# Editing a minibinder against an Asgard metallo-beta-lactamase domain

The target was a metallo-beta-lactamase domain-containing protein from the Asgard group.

Target sequence: MDLRIVPGVSWSANCYLLIDEEQNKLLIIDLGLDGRLTGYSLRKSLEELLGENSEDFEVEVFLTHSHIDHIAGENNLLPFKSLVFSASKIAAEHINSRDHVTLLQQFGGKITFSVEKTYEDGATFSFAGNEFQVLHCPGHTDGSAVLFSPTMQALFSGDVVFKGSIGRMDLPTGNPEEMRQSLKRLLEYDIQHLYSGHGEALHGNVKRNIQRALQLF

Starting binder sequence: GSIVRVFFFGPHLVAEKDGKYRILASLPEKVEVFDGPDEVEVIVELTQWNRKTRKFEKARKRFRIKR

Predicted starting complex, target first:
């Protein structure tokens, strides 16, 4: 299994590409913004990764939460063998209704897909020989979810926690007490690698990073 | 008085005094800090979500942090 990081351009979210070349499967974590706003960085990364073989791949896009800068990048996608969008149930409800929690209307964004695959808190799956657990971690939004891989010791945190900070809690469904509880929960996991929705990855000292964030509370 | 520090912690403008932290604003559009002998005054301009009207609105907020 190979992990590719597509750093966000401007205010667009980072996208993470996990590829299983043996089974022709791809897991994409977040889509960022419309390609016209990012110079199509996600699309270019997909072309580099898959080349002419994109139509051989079964693709799942996991969306960490419902904000426009994580969900609006569908025009970066290539033609795939199959494509499914997944999220927590709460995030899926916001995305599918295009409600004010998404911020789509506020920033003039549009999407055409629906999320039909949802994960419950604590749901597990395997991908390319690695284990993943979906953890609902509300606070930035009420539908925020993260992926933790115990085999990679990696957290794909969306906008729950960043290297040196946390997601804002003042947008629709933002909640400081939920964020505090979500961050405390994450301390129970042996995380060595933090891959967040914005900013640089953090390798090592992830527990200390979360503990520093908890001082805001 | 105490030392008061005002700084960015990611998207958050934060005030720190005596080891305690307070988020003043997230992604403010303008920040002015006035350092006085008895207090630090912070003025921010931002676009914020108003939960009552359910709309985004421009706002100007003033914080006074006593030393």
């Amino acid at each position: 299994m190979d992990l590719r990081i597509v750093p966000g351009v401007s205010w667009s979210a980072n996208c993470y590409l996990l590829i299983d070349e043996e089974q022709n499967k791809l897991l994409i974590i977040d889509l960022g913004l419309d390609g016209r706003l990012t110079g199509y960085s996600l699309r270019k990364s997909l072309e580099e990764l898959l080349g002419e073989n994109s139509e051989d791949f079964e693709v799942e896009v996991f969306l960490t939460h419902s904000h426009i800068d994580h969900i609006a990048g569908e025009n970066n996608l290539l033609p795939f063998k199959s494509l499914v969008f997944s999220a927590s149930k709460i995030a899926a409800e916001h995305i599918n209704s295009r409600d004010h929690v998404t911020l789509l209307q506020q920033f003039g964004g549009k999407i055409t897909f629906s999320v039909e695959k949802t994960y419950e808190d604590g749901a597990t799956f395997s991908f390319a020989g690695n284990e993943f657990q979906v953890l609902h971690c509300p606070g930035h939004t009420d539908g925020s979810a993260v992926l933790f891989s115990p085999t990679m010791q990696a957290l794909f945190s969306g906008d729950v926690v960043f290297k040196g900070s946390i997601g804002r809690m003042d947008l629709p469904t933002g909640n400081p007490e939920e964020m505090r509880q979500s961050l405390k929960r994450l301390l129970e996991y042996d995380i060595q690698h933090l891959y967040s929705g914005h900013g640089e990855a953090l390798h090592g000292n992830v527990k200390r990073n979360i503990q520093r964030a908890l001082q805001l509370f | 008085g105490s030392i008061v520090r005002v700084f960015f912690f990611g998207p958050h403008l934060v005030a720190e005094k005596d080891g305690k932290y307070r988020i003043l604003a997230s992604l403010p559009e303008k920040v002015e800090v006035f350092d006085g002998p008895d207090e630090v005054e912070v003025i921010v301009e931002l676009t914020q979500w108003n939960r009552k009207t359910r709309k985004f609105e421009k706002a100007r907020k003033r914080f006074r942090i006593k030393r």

Nothing was measured in the laboratory: all structures and effects on binding were computed predictions.

## Design 1: Arg51His

The predicted effect of Arg51His was an increase in binding. In this binder loop, arginine had hydrogen-bonded to the backbone of target Gly174, whereas histidine bonded to that of Asp170. Binder Trp49 gained packing against target Leu103 and Gln106, and binder Arg54 against target His100, although binder Ile23 lost target Leu216. The shorter side chain may have let its neighbors settle closer. This design became the parent sequence.

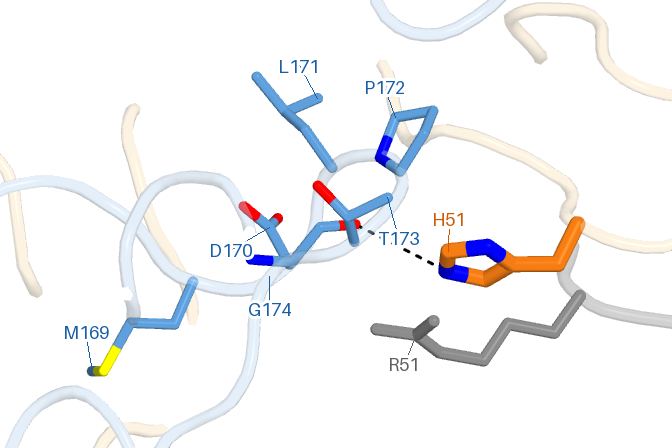
Arg51His near target Asp170 and Gly174, with the old side chain gray, the new one orange and target residues blue. These views use one predicted model apiece and draw its polar contacts as dashes; a bond that most other predictions lack is treated as absent in the text.

## Design 2: Phe56Leu

With Phe56Leu, the binder was expected to bind far less tightly. From strand 6, phenylalanine had reached target Leu103, Gln106, Phe107 and Leu171; leucine retained only Phe107. It was probably too small to cover this largely nonpolar patch, and the edit was discarded.

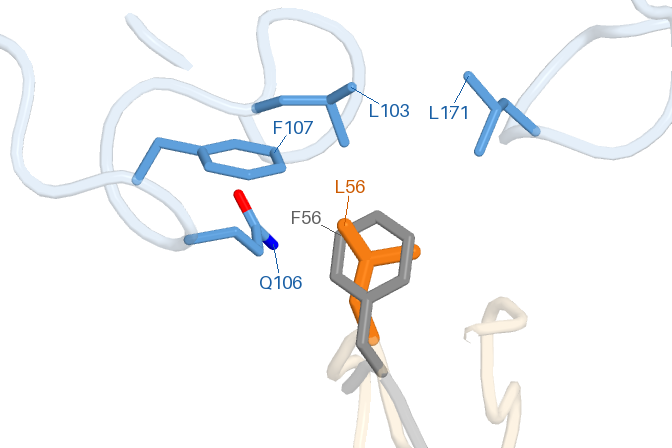
Phe56Leu among target Leu103, Gln106, Phe107 and Leu171.

## Design 3: Lys55Arg

The Lys55Arg mutant was predicted to bind about as well as the parent sequence. Neither residue at this strand 6 position made lasting contact with the target, and the positive charge was conserved. Binder Ile23 regained target Leu216 without evident benefit, and Lys55 stayed.

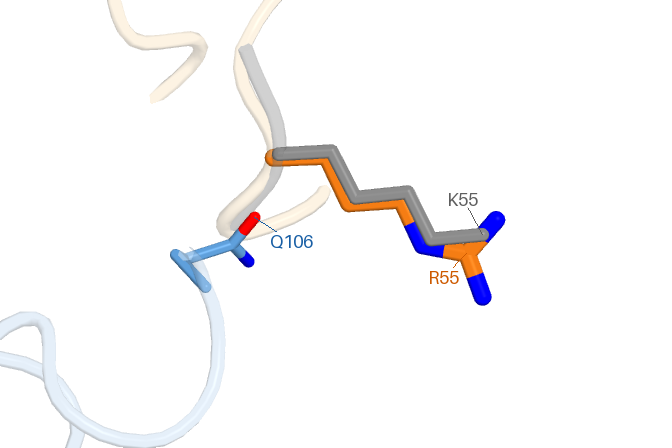
Lys55Arg shown with target Gln106.

## Design 4: Phe56Met

For Phe56Met, the computed change in binding was a large decrease. Methionine kept target Gln106 and Leu171 but lost Leu103 and Phe107, and binder Trp49 also lost Leu103. A flexible hydrophobic chain apparently could not replace the flat, rigid ring, which was retained.

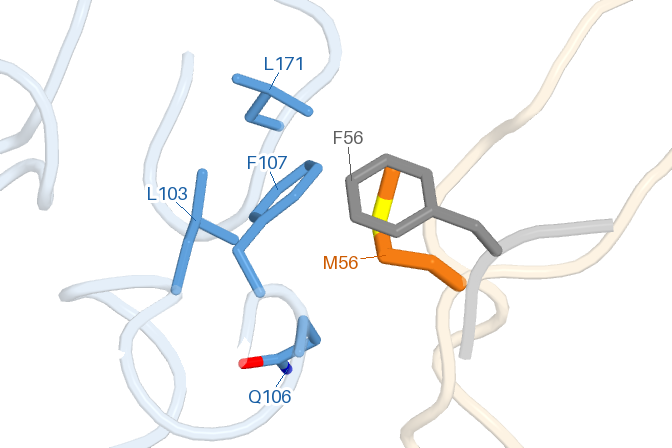
Phe56Met beside target Leu103, Gln106, Phe107 and Leu171.

## Design 5: Trp49Tyr

With Trp49Tyr, the binder was expected to hold the target less tightly. Tryptophan, on strand 5, had rested against target Leu103, Gln106 and Pro172, while tyrosine reached only Pro172. A single ring seemed unable to span the same surface as the indole, and the edit was dropped.

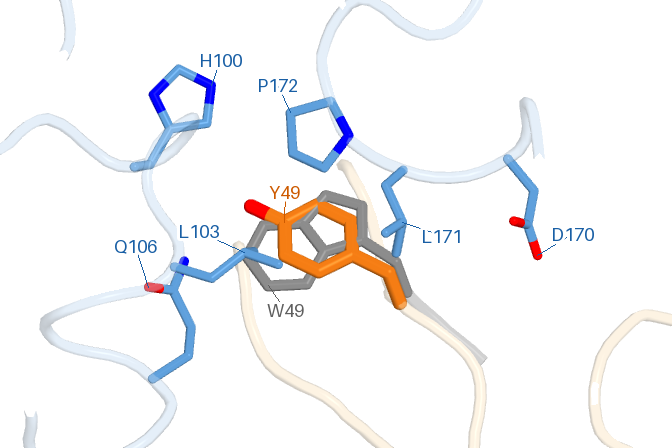
Trp49Tyr with target Leu103, Gln106 and Pro172.

## Design 6: Trp49Ile

The Trp49Ile mutant was predicted to bind much less avidly than the parent sequence. Isoleucine kept target Pro172 and added Leu171, and binder His51 also met Pro172, but the contacts from position 49 to Leu103 and Gln106 were again lost. The steeper decline than with tyrosine suggested that a broad aromatic face mattered. Trp49 remained.

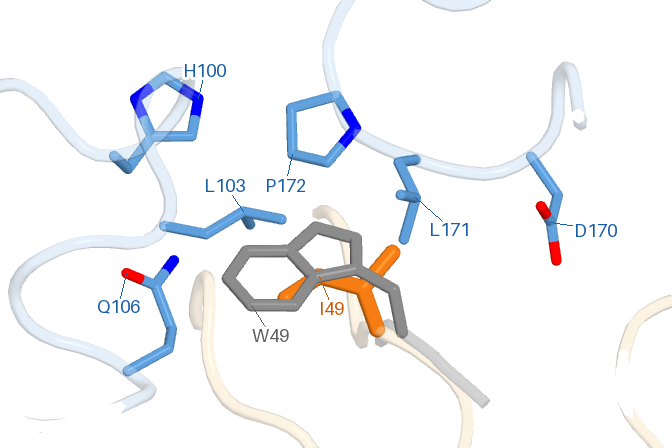
Trp49Ile with target Leu103, Gln106, Leu171 and Pro172.

## Design 7: Phe9His

The modelled result of Phe9His was a large decrease in binding. Phenylalanine, on strand 1, had lain against Gly164 and Ser165 in a target loop and Ala213 and Leu216 in a target helix. Histidine held only Leu216, probably being too small and polar for this site. Binder Ser26 and Trp49 also lost target Arg168 and Leu103, respectively. The edit was rejected.

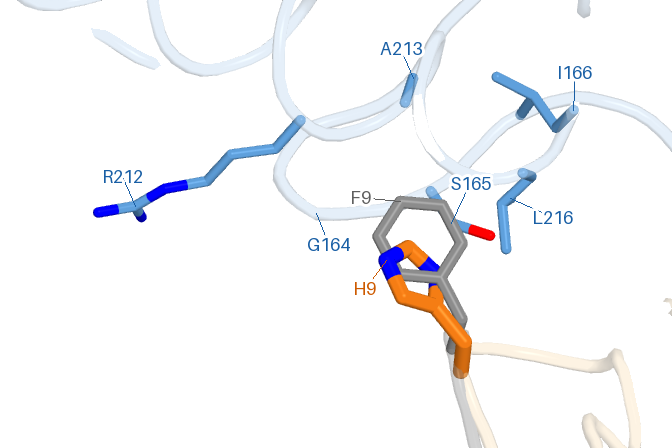
Phe9His near target Gly164, Ser165, Ala213 and Leu216.

## Design 8: Arg54Pro

With Arg54Pro, binding was expected to be far weaker. This strand 6 position no longer packed against target His100; binder Trp49 lost target Leu103 and Gln106, and binder Phe56 lost target Phe107. Proline restricts the backbone and lacks an amide hydrogen, so it may have distorted the strands presenting both rings. Arg54 was kept.

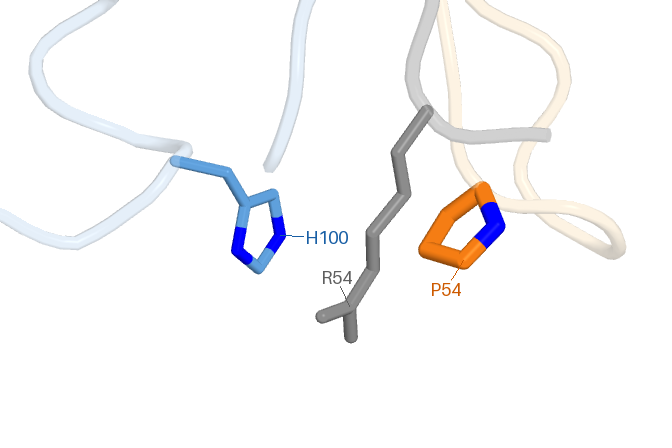
Arg54Pro beside target His100.

## Design 9: Leu27Lys

The Leu27Lys mutant was predicted to bind much as the parent sequence did. This loop leucine had only grazed target Arg168, and lysine brought a like charge near it. The flexible side chain or surrounding solvent may have softened any repulsion. The edit was not carried forward.

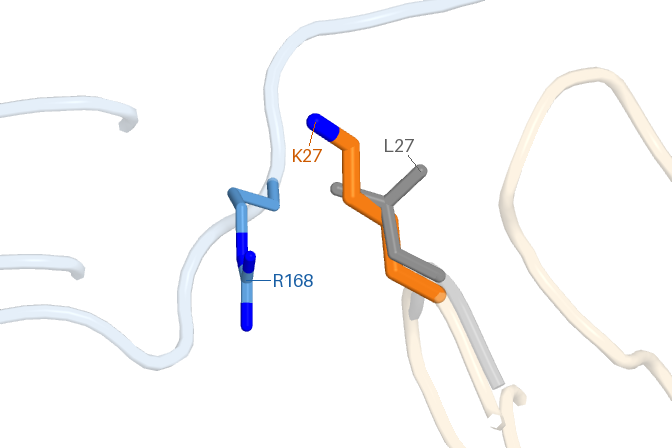
Leu27Lys near target Arg168.

## Design 10: Phe8Tyr/Phe56Leu

For Phe8Tyr/Phe56Leu, predicted binding fell sharply. Position 8, on strand 1, had no persistent target contact with either residue. Binder Leu56 touched target Gln106 and Phe107 and made a backbone hydrogen bond to Gln106, but gave up Leu103 and Leu171. Phe56Leu alone had fared similarly, making it the likely cause. Neither edit was kept.

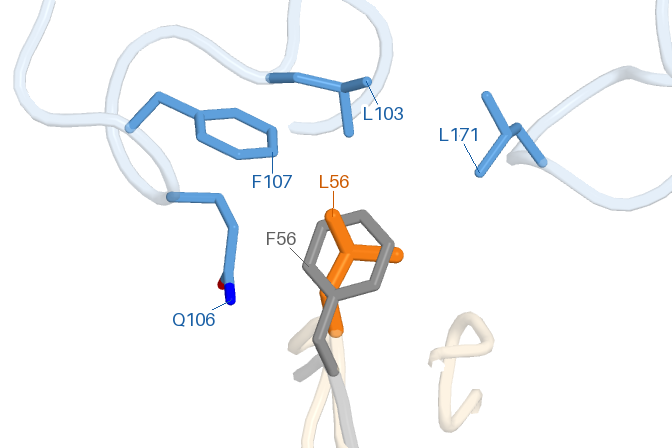
Phe56Leu with target Leu103, Gln106, Phe107 and Leu171.

## Design 11: Gly10Met/Tyr21Arg

With Gly10Met/Tyr21Arg, the binder was expected to bind less tightly. Loop residue Gly10 had only brushed target Gly164 and Ser165, whereas methionine made a backbone hydrogen bond to Ser165. On strand 3, arginine largely lost tyrosine's packing against target Gln215 and Leu216, although binder Ile23 regained Leu216. Either edit could have been responsible, and both were discarded.

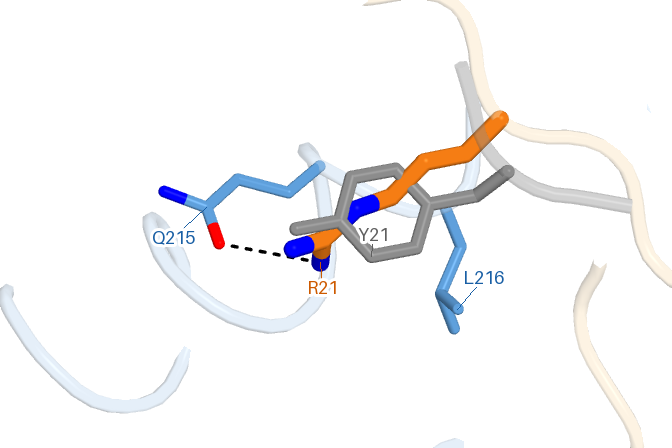
Tyr21Arg alongside target Gln215 and Leu216.

## Design 12: Phe56Tyr

The Phe56Tyr mutant was predicted to bind far less avidly than the parent sequence. It could not be placed reliably on the target, so no contacts explained the result. Possibly the added hydroxyl fitted poorly among target Leu103, Phe107 and Leu171, where phenylalanine had packed. Phe56 stayed.

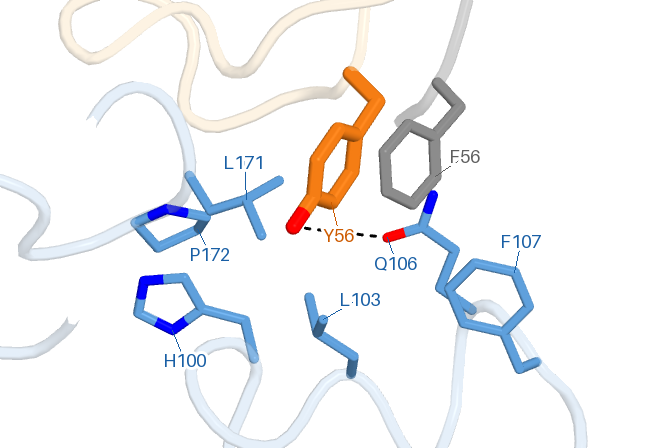
Phe56Tyr shown with target Leu103, Gln106, Phe107 and Leu171.

## Design 13: His12Met

The computed effect of His12Met was a decrease in binding. Histidine, on strand 2, had hydrogen-bonded to the backbone of target Ile166 and leaned on Arg168. Methionine merely packed against Ile166, and binder Trp49 lost target Leu103. Nonpolar contact seemed a poor substitute for the hydrogen bond, and His12 was retained.

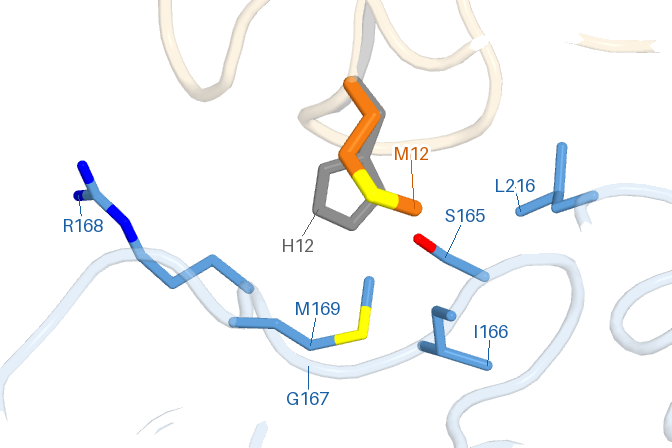
His12Met near target Ile166 and Arg168.

## Design 14: Gly10Ala

With Gly10Ala, the binder was expected to bind more weakly. Glycine's glancing contact with target Gly164 and Ser165 became a backbone hydrogen bond to Ser165, so the contacts did not explain the loss. The binder loop may have needed a conformation that glycine adopts more easily. The edit was dropped.

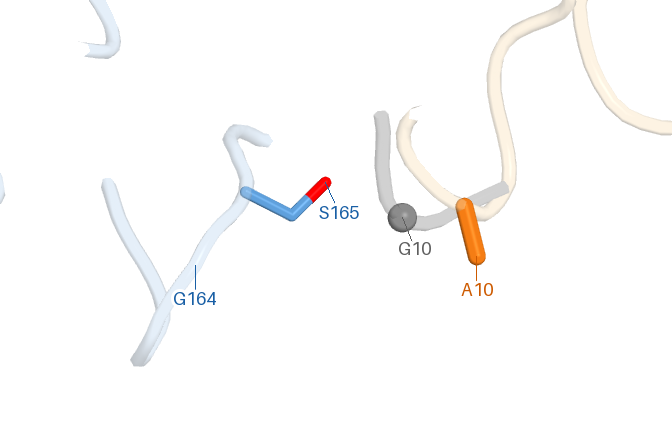
Gly10Ala beside target Gly164 and Ser165.

## Design 15: Pro11Ile

The Pro11Ile mutant was predicted to bind far more avidly than the parent sequence. This loop proline had scarcely reached target Ser165; isoleucine formed a backbone hydrogen bond to it and packed against target Arg168. Replacing proline frees a backbone amide hydrogen, which plausibly enabled the bond. Binder His12 gained packing against target Ile166, and binder Leu27 replaced Ser26 against target Arg168. The edit joined Arg51His in the parent sequence.

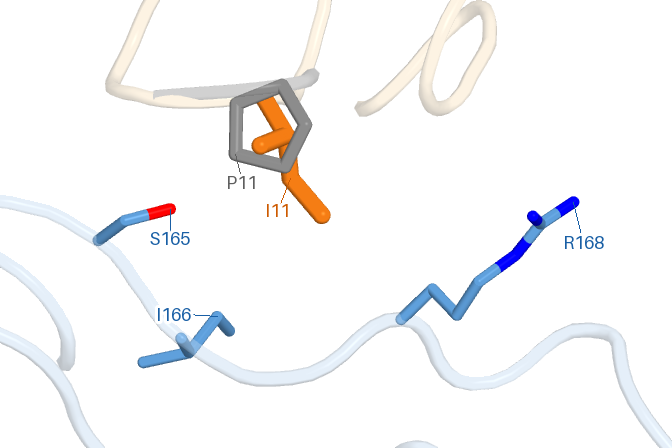
Pro11Ile with target Ser165, Ile166 and Arg168.

## Design 16: Phe9Tyr/Leu27Gln

For Phe9Tyr/Leu27Gln, the predicted change in binding was an increase. Tyrosine preserved the ring's packing against target Gly164, Ser165, Ala213 and Leu216, lost a contact with Arg212, and hydrogen-bonded to the Ala213 backbone. Glutamine exchanged leucine's packing against target Arg168 for a hydrogen bond, and binder Ser26 touched that arginine again. Either new bond could have helped, but neither edit was tested alone. Both were kept.

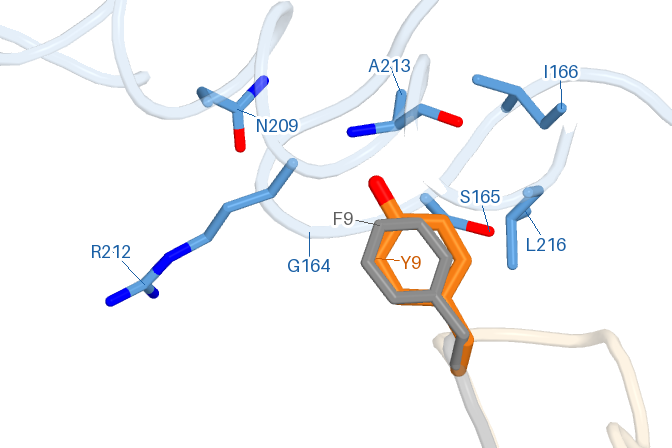
Phe9Tyr among target Gly164, Ser165, Arg212, Ala213 and Leu216.

## Phe9Tyr/Pro11Ile/Leu27Gln/Arg51His

The best design combined these edits. It had a confidently modelled interface and was predicted to bind far better than the starting binder.

Final binder sequence: GSIVRVFFYGIHLVAEKDGKYRILASQPEKVEVFDGPDEVEVIVELTQWNHKTRKFEKARKRFRIKR

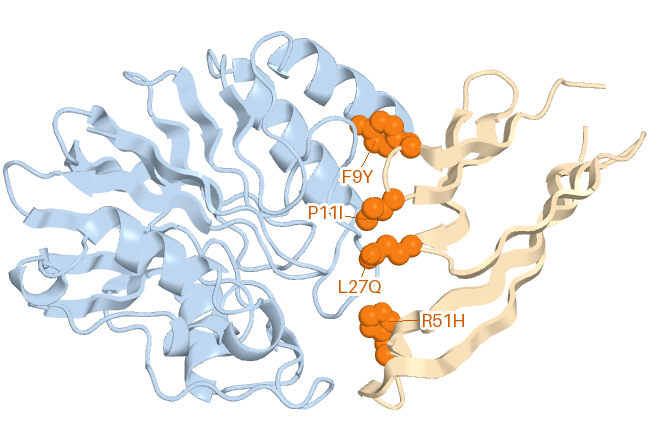
The final complex, with the target pale blue, the binder pale orange and side chains that differ from the start as orange spheres.

## What the predictions favored

The predictions favored aromatic binder residues at two target patches. Around target Leu103, Gln106, Phe107, Leu171 and Pro172, they preferred tryptophan at binder position 49 and phenylalanine at 56, supported by His51 and Arg54. At the target helix bearing Ala213 and Leu216, they preferred phenylalanine or tyrosine at binder position 9, with binder Val14 and Tyr21 also covering Leu216.

Along the target loop from Gly164 to Arg168, they favored hydrogen bonding through the backbones of binder Gly10 and Ile11, through His12, and possibly through Gln27. In the final model, Gly10 bonded to target Gly164, while Ile11 kept its bond to target Ser165 but no longer packed against Arg168, suggesting that its backbone mattered most.

The predictions disfavored smaller side chains at binder position 49, every replacement tried at 56, histidine at 9, alanine at 10, methionine at 12, and proline at 11 or 54.